The surface this nanobody covers is a mostly helical patch on a carbohydrate-binding domain-containing protein from Aquimarina. It joins the target's N-terminal segment to a second helix and the residues just beyond it. Every structure and binding outcome here comes from computational prediction, and none from measurement.

Target sequence: MPTIIEHYEHKLNEAKARLKKASIAVSTKNTGIEWPEFNEASKHLLICERQLAVSKNEEYADVIDFPVVWDVGAPLPHLFMNDHKAYLLFYVRSVDPNWDGTYTTIVDTASDKATSLALVEFEYCTSAKLGSPNDEVFEGHPLYGKGLELYAPLQIINSNWIKEIKKINSVHTNYNADNWKNTKHFFFGFHDSIFECIADSFKVELHQTSFRSLMQIVCQKLVR

Starting nanobody: EVKLVESGGGLVQPGGSLRLSCAASGSVSDYLVIGWYRQTPGKQRDLVADILINGKTDYGDSVKGRFTISRDNTKNTVYLQMNSLKPEDTAVYYCYGLLSGDEEYWGQGTQVTVSS

A model of the two together, with the target as the first chain:
């Protein structure tokens, strides 16, 4: 009789086989009609990865609500941080309902031209990192296979990073575990880098301005 | 001591409905997975439906759209609402729970018979 964990392991193996078959169909038939099954098999695989991690009480990534979709090819995330504040700035994909798929905006951070930008403020941020891997070596991330996906805003549930930070802080004489009950691990996968941080929440501002001008505003926010 | 106790089984006509209950000891919200399996004589137990600790549900292919699992944390109870019942749904239905440390627990089972 299979255990519950063995049941979810079997589902994951079936999901992997389904995606492999769909991937071959896309690459060998090249007709375009294979993409819906590829996309569905990919989504299904992520669900199965998350279910198995839950059944094992392990870390996993879950999708969170986020008001924009960032530019896939050139989001160019910039992290601005001090001991108290953390801001992440990146290019967003235009929310133009009339976009026909025929154009790409070339991104130049030195330009004075207004463009669509997101500014994310992380509240009570205790740690942050921006760096490797890029999307080509994404599968090398330690959480790969735990429901990670690129180009999506994620929260890491049962985060080992949060556990580590709590352990470090537990030596303080006034340590209170309840102060950490709202602490979250955020994960944003970009084209050339990954952003991760430990914070309670975030706020998103949408701006139509030059990248340079918004960077100057953010720098002023940090010194206050 | 972990205990899972089923109730609500019985005899029902094809097309009918039945609701099973599973009373769980301790806090039902602490189970990594809790739900229902069923067994027809001579066959392995098959997943019917379960709820993971993160609130997501899973269903066996043969019951999708007809059965609904739910959890009431204040009553420490998991429910299986079974609609549009068919003779092939006739089985012993077991409540099943998984706690941390790979601790698996099973109820004694409740018979559901869909008359043919």
């Amino acid at each position: 009789m299979p255990t519950i964990i063995e049941h979810y392991e079997h589902k994951l193996n079936e999901a992997k086989a389904r995606l492999k078959k769909a991937s071959i169909a896309v690459s060998t038939k090249n007709t375009g009609i294979e993409w819906p099954e590829f996309n569905e098999a990919s989504k299904h695989l992520l669900i199965c990865e998350r279910q198995l991690a839950v059944s094992k009480n392990e870390e996993y990534a879950d999708v969170i609500d986020f008001p924009v979709v960032w530019d896939v090819g050139a989001p160019l995330p910039h992290l601005f941080m001090n001991d108290h504040k953390a801001y992440l700035l990146f290019y967003v994909r235009s929310v133009d309902p009339n976009w026909d798929g025929t154009y790409t905006t070339i991104v130049d951070t030195a330009s004075d031209k207004a463009t669509s930008l997101a500014l994310v403020e992380f509240e009570y941020c205790t740690s942050a990192k921006l760096g490797s891997p890029n999307d080509e070596v994404f599968e090398g991330h330690p959480l790969y296979g735990k429901g990670l996906e690129l180009y999506a805003p994620l929260q890491i549930i049962n985060s080992n990073w949060i556990k580590e930070i709590k352990k470090i802080n537990s030596v303080h004489t006034n340590y209170n575990a309840d102060n950490w009950k709202n602490t979250k691990h955020f994960f944003f996968g970009f084209h050339d880098s990954i952003f991760e941080c430990i914070a309670d929440s975030f706020k998103v501002e949408l701006h139509q301005t030059s990248f340079r001008s918004l960077m100057q505003i953010v720098c002023q926010k940090l010194v206050r | 001591e972990v205990k899972l106790v089923e109730s609500g089984g019985g005899l029902v006509q094809p097309g009918g409905s039945l609701r099973l209950s599973c009373a769980a000891s301790g806090s039902v919200s602490d189970y990594l997975v809790i739900g229902w399996y069923r067994q027809t004589p001579g066959k392995q137990r098959d997943l019917v439906a379960d709820i993971l600790i993160n609130g997501k549900t899973d269903y066996g292919d043969s019951v999708k759209g007809r059965f609904t699992i739910s959890r009431d944390n204040t009553k420490n109870t998991v429910y299986l609402q079974m609609n549009s019942l068919k003779p092939e749904d006739t089985a012993v239905y077991y409540c099943y729970g998984l706690l941390s440390g790979d601790e698996e627990y099973w109820g004694q089972g409740t018979q559901v018979t869909v008359s043919s």

Residues are numbered sequentially along each chain, without an antibody numbering scheme. Each trial makes substitutions in the incumbent, the best nanobody so far, and is compared with it.

## Trial 1: position 55

Q: What does Gly55→Ser in CDR2 do?

A: Predicted affinity stays about level. Neither glycine nor serine keeps up a contact with the target, so the added hydroxyl seems to have nothing to engage. The starting design remains the incumbent.

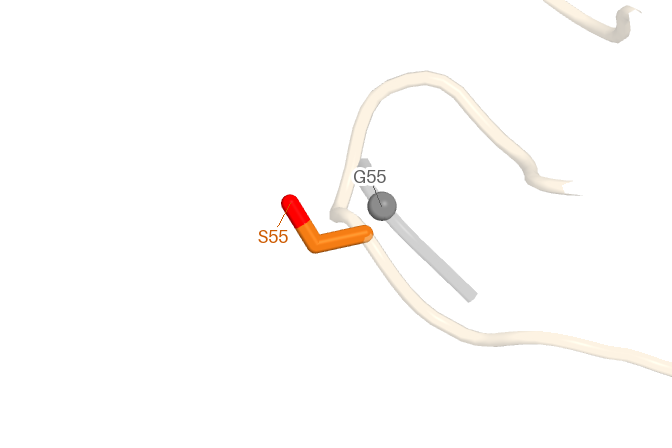
Gly55→Ser has no target residue close enough to draw; close-ups show the old side chain in gray, the new one in orange and target residues in blue. In every panel, a dashed line is a polar contact in that particular model; only those that persist from model to model count as bonds in the text.

## Trial 2: position 58

Q: How does Asp58→Trp in CDR2 fare?

A: Predicted affinity falls sharply. The aspartate forms a salt bridge with the target's Lys11, whereas the variant cannot be placed on the target reliably. Losing the negative charge is a plausible cause, and the bulky ring may add to it. Asp58 stays.

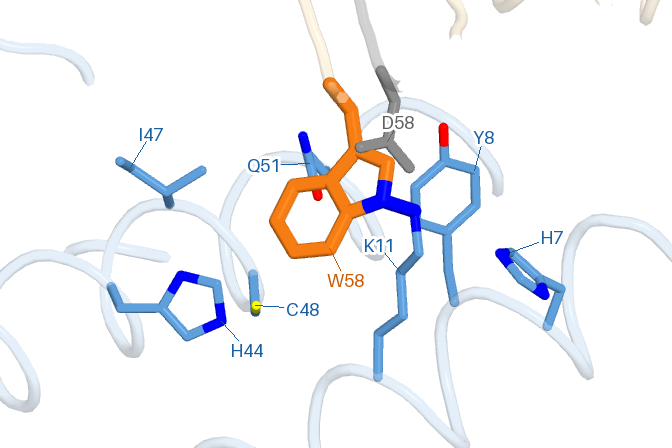
Asp58→Trp, with target His7, Tyr8, Lys11, His44, Ile47, Cys48 and Gln51.

## Trial 3: positions 58 and 98

Q: What follows from Asp58→Tyr together with Leu98→Gln in CDR3?

A: The variant is predicted to bind far worse. Tyrosine gives up the charge that pairs with the target's Lys11, and glutamine replaces a leucine resting against the target's Ile4, Ile5 and Ser55. No dependable binding arrangement emerges, and this trial cannot divide the blame. Neither substitution is kept.

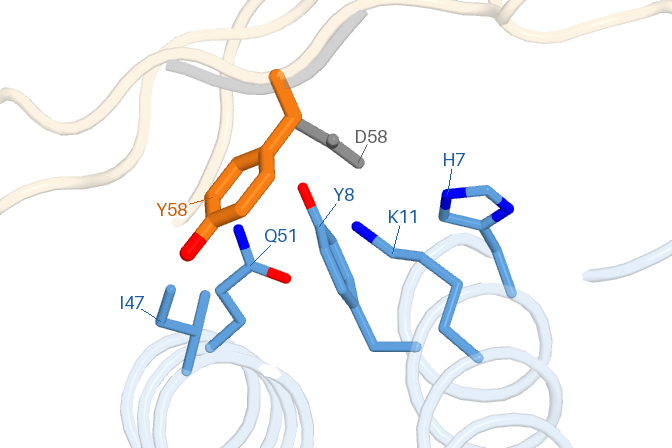
Asp58→Tyr, with the variant laid onto the earlier design's pose near target His7, Tyr8, Lys11, Ile47 and Gln51.

## Trial 4: positions 56 and 98

Q: What about Lys56→Ser in the binder's CDR2, together with Leu98→Gln?

A: Predicted affinity rises. The lysine has no lasting target contact, while the serine hydrogen-bonds to the target's Gln51. Gln98 gives up leucine's contact with Ile5, but still lies against Ile4 and hydrogen-bonds to the backbone of the target's Ser55.

Nearby, the binder's Leu52 gains contact with Tyr8, its Asn54 meets Val54, and its Thr57 backbone hydrogen-bonds to Gln51, although its Tyr37 leaves Ile4. The new polar pairings may explain the gain, but neither substitution can be credited alone. Both enter the incumbent, which also points to Asp58→Tyr as the likelier problem in trial 3.

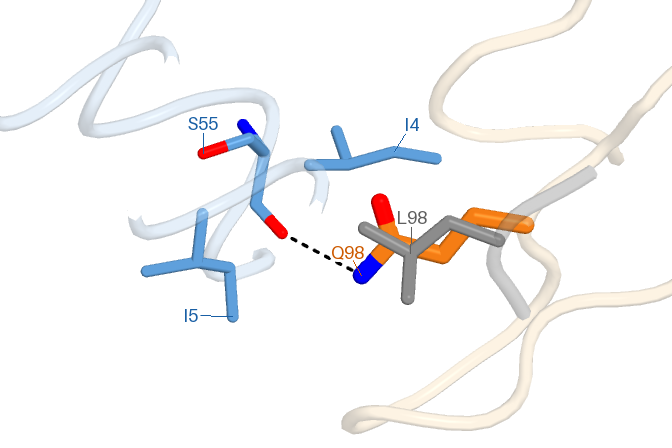
Leu98→Gln, with target Ile4, Ile5 and Ser55.

## Trial 5: position 53

Q: Does Ile53→Ser in CDR2 make a difference?

A: This variant is predicted to bind better. Isoleucine and serine both only graze the target's Val54, so the contacts do not explain the gain. Ser53 is carried forward.

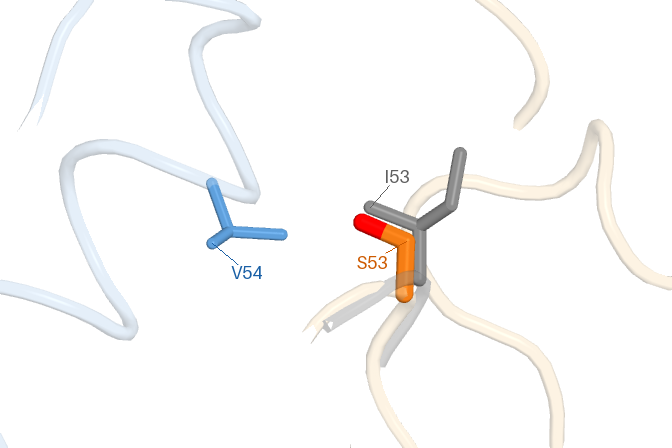
Ile53→Ser, with target Val54.

## Trial 6: position 52

Q: What happens with Leu52→Ala in CDR2?

A: There is a large decrease in predicted affinity. Leucine nestles against the target's Tyr8, Gln51 and Val54, and with alanine the complex becomes uncertain. A lone methyl group probably leaves too much of this space unfilled. Leu52 is retained.

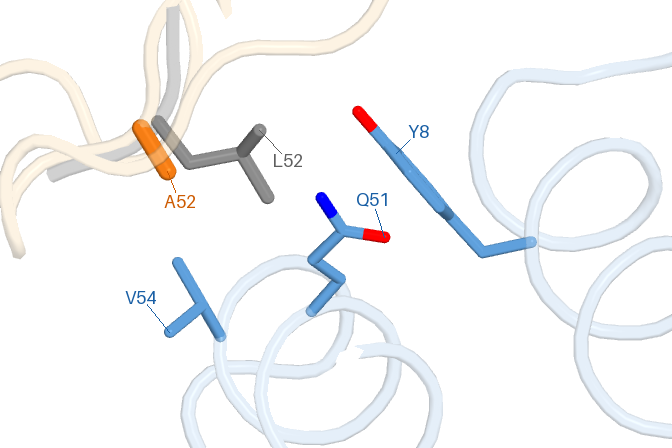
Leu52→Ala, with target Tyr8, Gln51 and Val54.

## Trial 7: positions 52 and 98

Q: How do Leu52→Tyr and Gln98→Leu perform together?

A: Predicted affinity falls steeply. Tyrosine may crowd the space beside the target's Tyr8, Gln51 and Val54, and leucine cannot make glutamine's hydrogen bond to the target's Ser55 backbone. With no trustworthy structure and both changes made at once, the cause stays open. The incumbent stands.

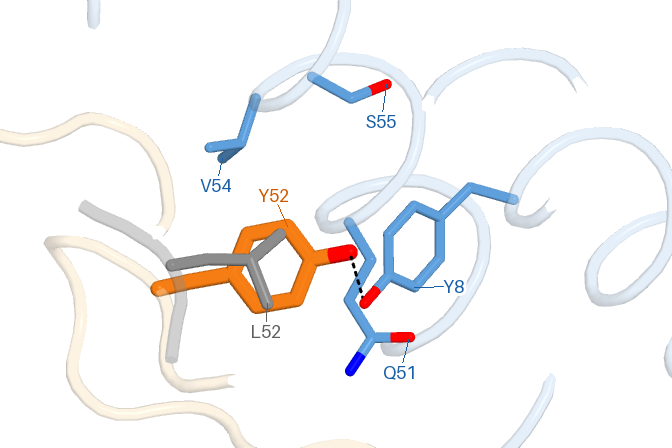
Leu52→Tyr, with target Tyr8, Gln51, Val54 and Ser55.

## Trial 8: position 58

Q: What is the effect of Asp58→Gln?

A: The nanobody is predicted to bind much worse. In the incumbent, Asp58 hydrogen-bonds to the target's His7, lies against Tyr8 and Lys11, and forms the salt bridge with Lys11. The glutamine variant finds no convincing position on the target. Since glutamine is polar but neutral and longer, polarity alone appears insufficient, and aspartate stays.

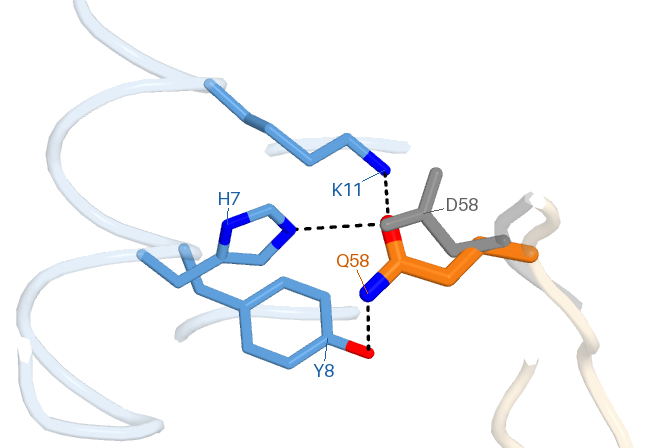
Asp58→Gln, with target His7, Tyr8 and Lys11.

## Trial 9: position 32

Q: Where does Leu32→Met in CDR1 lead?

A: Predicted affinity decreases. Both side chains lean on the target's Asn57, so the contacts offer no clear explanation. The flexible, unbranched methionine may simply fit less snugly. Leucine is kept.

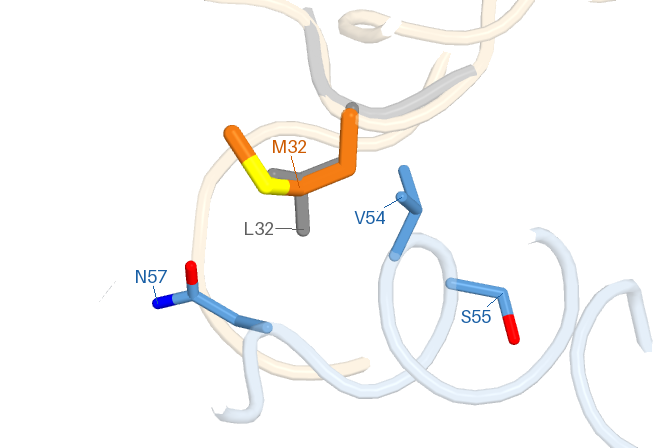
Leu32→Met, with target Val54, Ser55 and Asn57.

## Trial 10: position 32

Q: And Leu32→Ile?

A: It is predicted to bind far worse. Where leucine rests against the target's Asn57, isoleucine only skims Val54, Ser55 and Asn57. The nanobody shifts, losing both Val33's contact with the target's Ser55 and Gln98's hydrogen bond to that residue's backbone. Isoleucine is the same size as leucine but branches closer to the backbone, which suggests that shape matters here. The incumbent is unchanged.

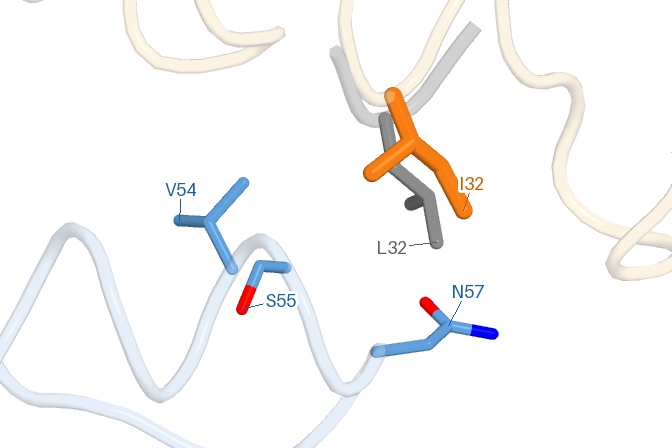
Leu32→Ile, with target Val54, Ser55 and Asn57.

## Trial 11: position 101

Q: What comes of Gly101→Pro in CDR3?

A: Predicted affinity increases. Glycine makes no persistent contact, whereas the proline ring settles against the target's Lys56 and Asn57. The added surface probably helps, and proline may also stiffen the loop in a useful shape. Pro101 joins the incumbent.

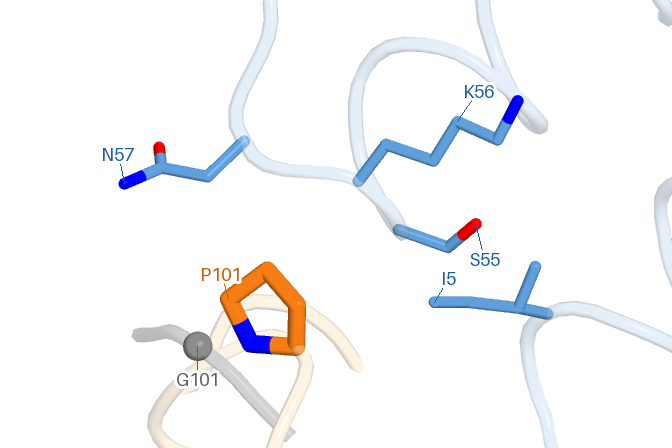
Gly101→Pro, with target Ile5, Ser55, Lys56 and Asn57.

## Trial 12: positions 32 and 58

Q: How does the pair Leu32→Asn and Asp58→Met turn out?

A: Predicted affinity falls a long way. Asn32 trades leucine's contact with the target's Asn57 for a hydrogen bond to the Val54 backbone. Met58 still touches the target's Tyr8 and Lys11, but lacks the salt bridge and the hydrogen bond to His7. Either change could be responsible, and neither is adopted.

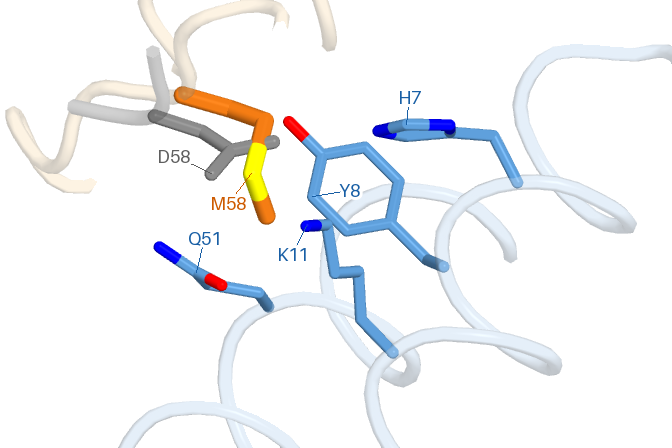
Asp58→Met, with target His7, Tyr8, Lys11 and Gln51.

## Trial 13: position 52

Q: What does Leu52→Val do?

A: The variant is predicted to bind about as well as the incumbent. Valine keeps contact with the target's Gln51 and Val54 but no longer reaches Tyr8, which the binder's Val33 now touches. That neighbour may make up for the shorter side chain. With no clear gain, Leu52 remains.

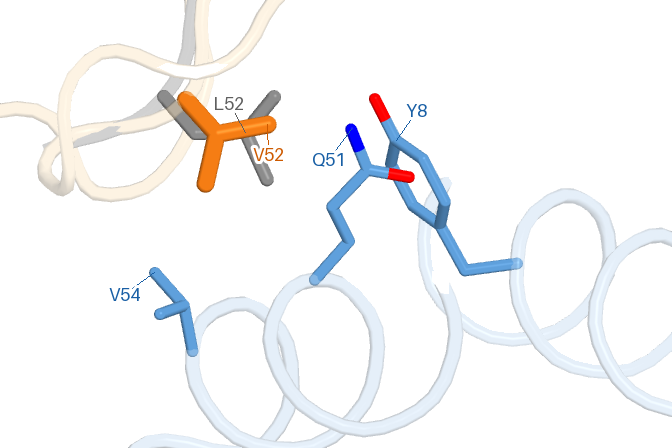
Leu52→Val, with target Tyr8, Gln51 and Val54.

## Trial 14: position 52

Q: What is the result of Leu52→Arg?

A: A large fall in predicted affinity follows. Leucine's contacts with the target's Tyr8, Gln51 and Val54 give way to a complex that cannot be modelled with confidence. A long, charged side chain probably suits this uncharged spot poorly. The substitution is dropped.

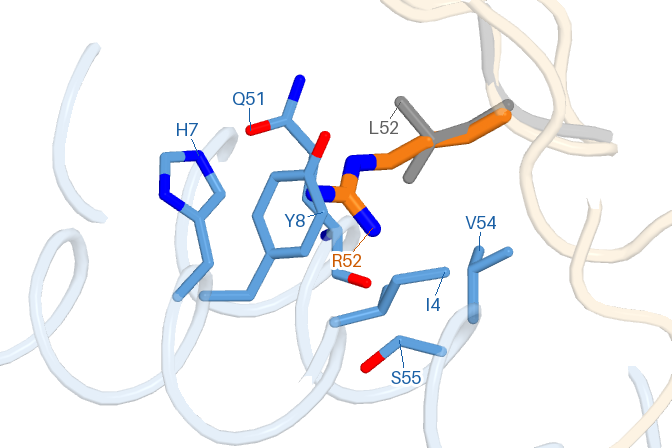
Leu52→Arg, with the variant laid onto the earlier design's pose near target Ile4, His7, Tyr8, Gln51, Val54 and Ser55.

## Trial 15: positions 32 and 52

Q: What happens when Leu32→Phe accompanies Leu52→Ile?

A: The combination is predicted to bind much worse. The leucines contact the target's Asn57 and its Tyr8, Gln51 and Val54, respectively, and the variant has no reliable placement. Position 32's sensitivity and the tolerance of valine at 52 make phenylalanine the likelier culprit, though neither substitution is tested alone. Both leucines stay.

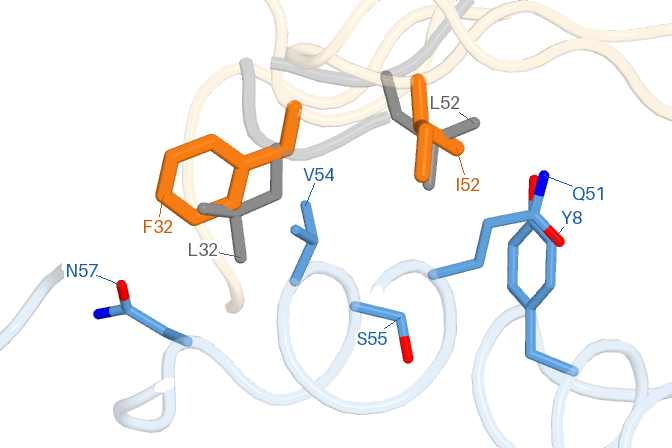
Leu52→Ile and Leu32→Phe, with target Tyr8, Gln51, Val54, Ser55 and Asn57.

## Trial 16: position 58

Q: How does Asp58→Leu fare?

A: Predicted affinity decreases greatly. Leucine still lies against the target's Tyr8 and Lys11, and the binder's Val33 gains contact with Tyr8, but the salt bridge and the hydrogen bond to His7 disappear. Leucine resembles aspartate in outline, so the loss points to the carboxylate's chemistry. Asp58 is retained.

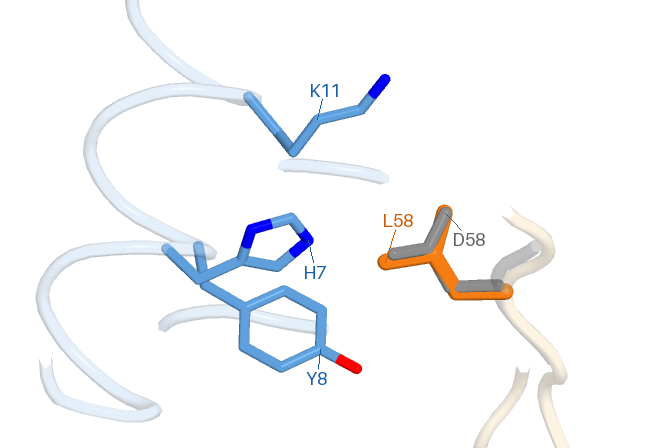
Asp58→Leu, with target His7, Tyr8 and Lys11.

## What the target wants

The best design carries Ile53→Ser, Lys56→Ser, Leu98→Gln and Gly101→Pro. It is predicted to bind far better than the starting nanobody, and its interface is modelled with confidence.

Final nanobody: EVKLVESGGGLVQPGGSLRLSCAASGSVSDYLVIGWYRQTPGKQRDLVADILSNGSTDYGDSVKGRFTISRDNTKNTVYLQMNSLKPEDTAVYYCYGQLSPDEEYWGQGTQVTVSS

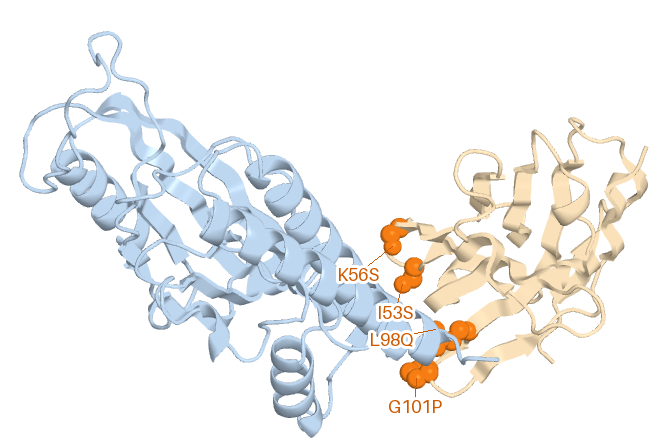
The final complex, with the target in pale blue, the binder in pale orange and side chains that differ from the start as orange spheres.

The predictions favor aspartate at binder position 58, facing the target's Lys11 and His7. Position 52 suits a medium aliphatic side chain, leucine or valine, against Gln51 and Val54. Position 32 prefers leucine beside the target's Asn57.

They also favor the binder's Ser56 and Gln98 as a pair, hydrogen-bonding to the target's Gln51 and Ser55 backbone, and Pro101 against the target's Lys56 and Asn57. Serine is preferred to isoleucine at 53 for reasons the contacts leave unclear.

Other contacts are present but untested. The binder's Val33, Tyr96 and Glu104 engage Ile4, its Asp50 hydrogen-bonds to Tyr8, and its Asn54 meets Val54 and Tyr60. In the framework, Leu47 covers the target's His7, while Tyr37, Arg45 and Trp106 surround Met1.

The changes to avoid, by these predictions, are removing the charge at 58, putting a very small or a long, charged residue at 52, and reshaping the leucine at 32, even to its isomer.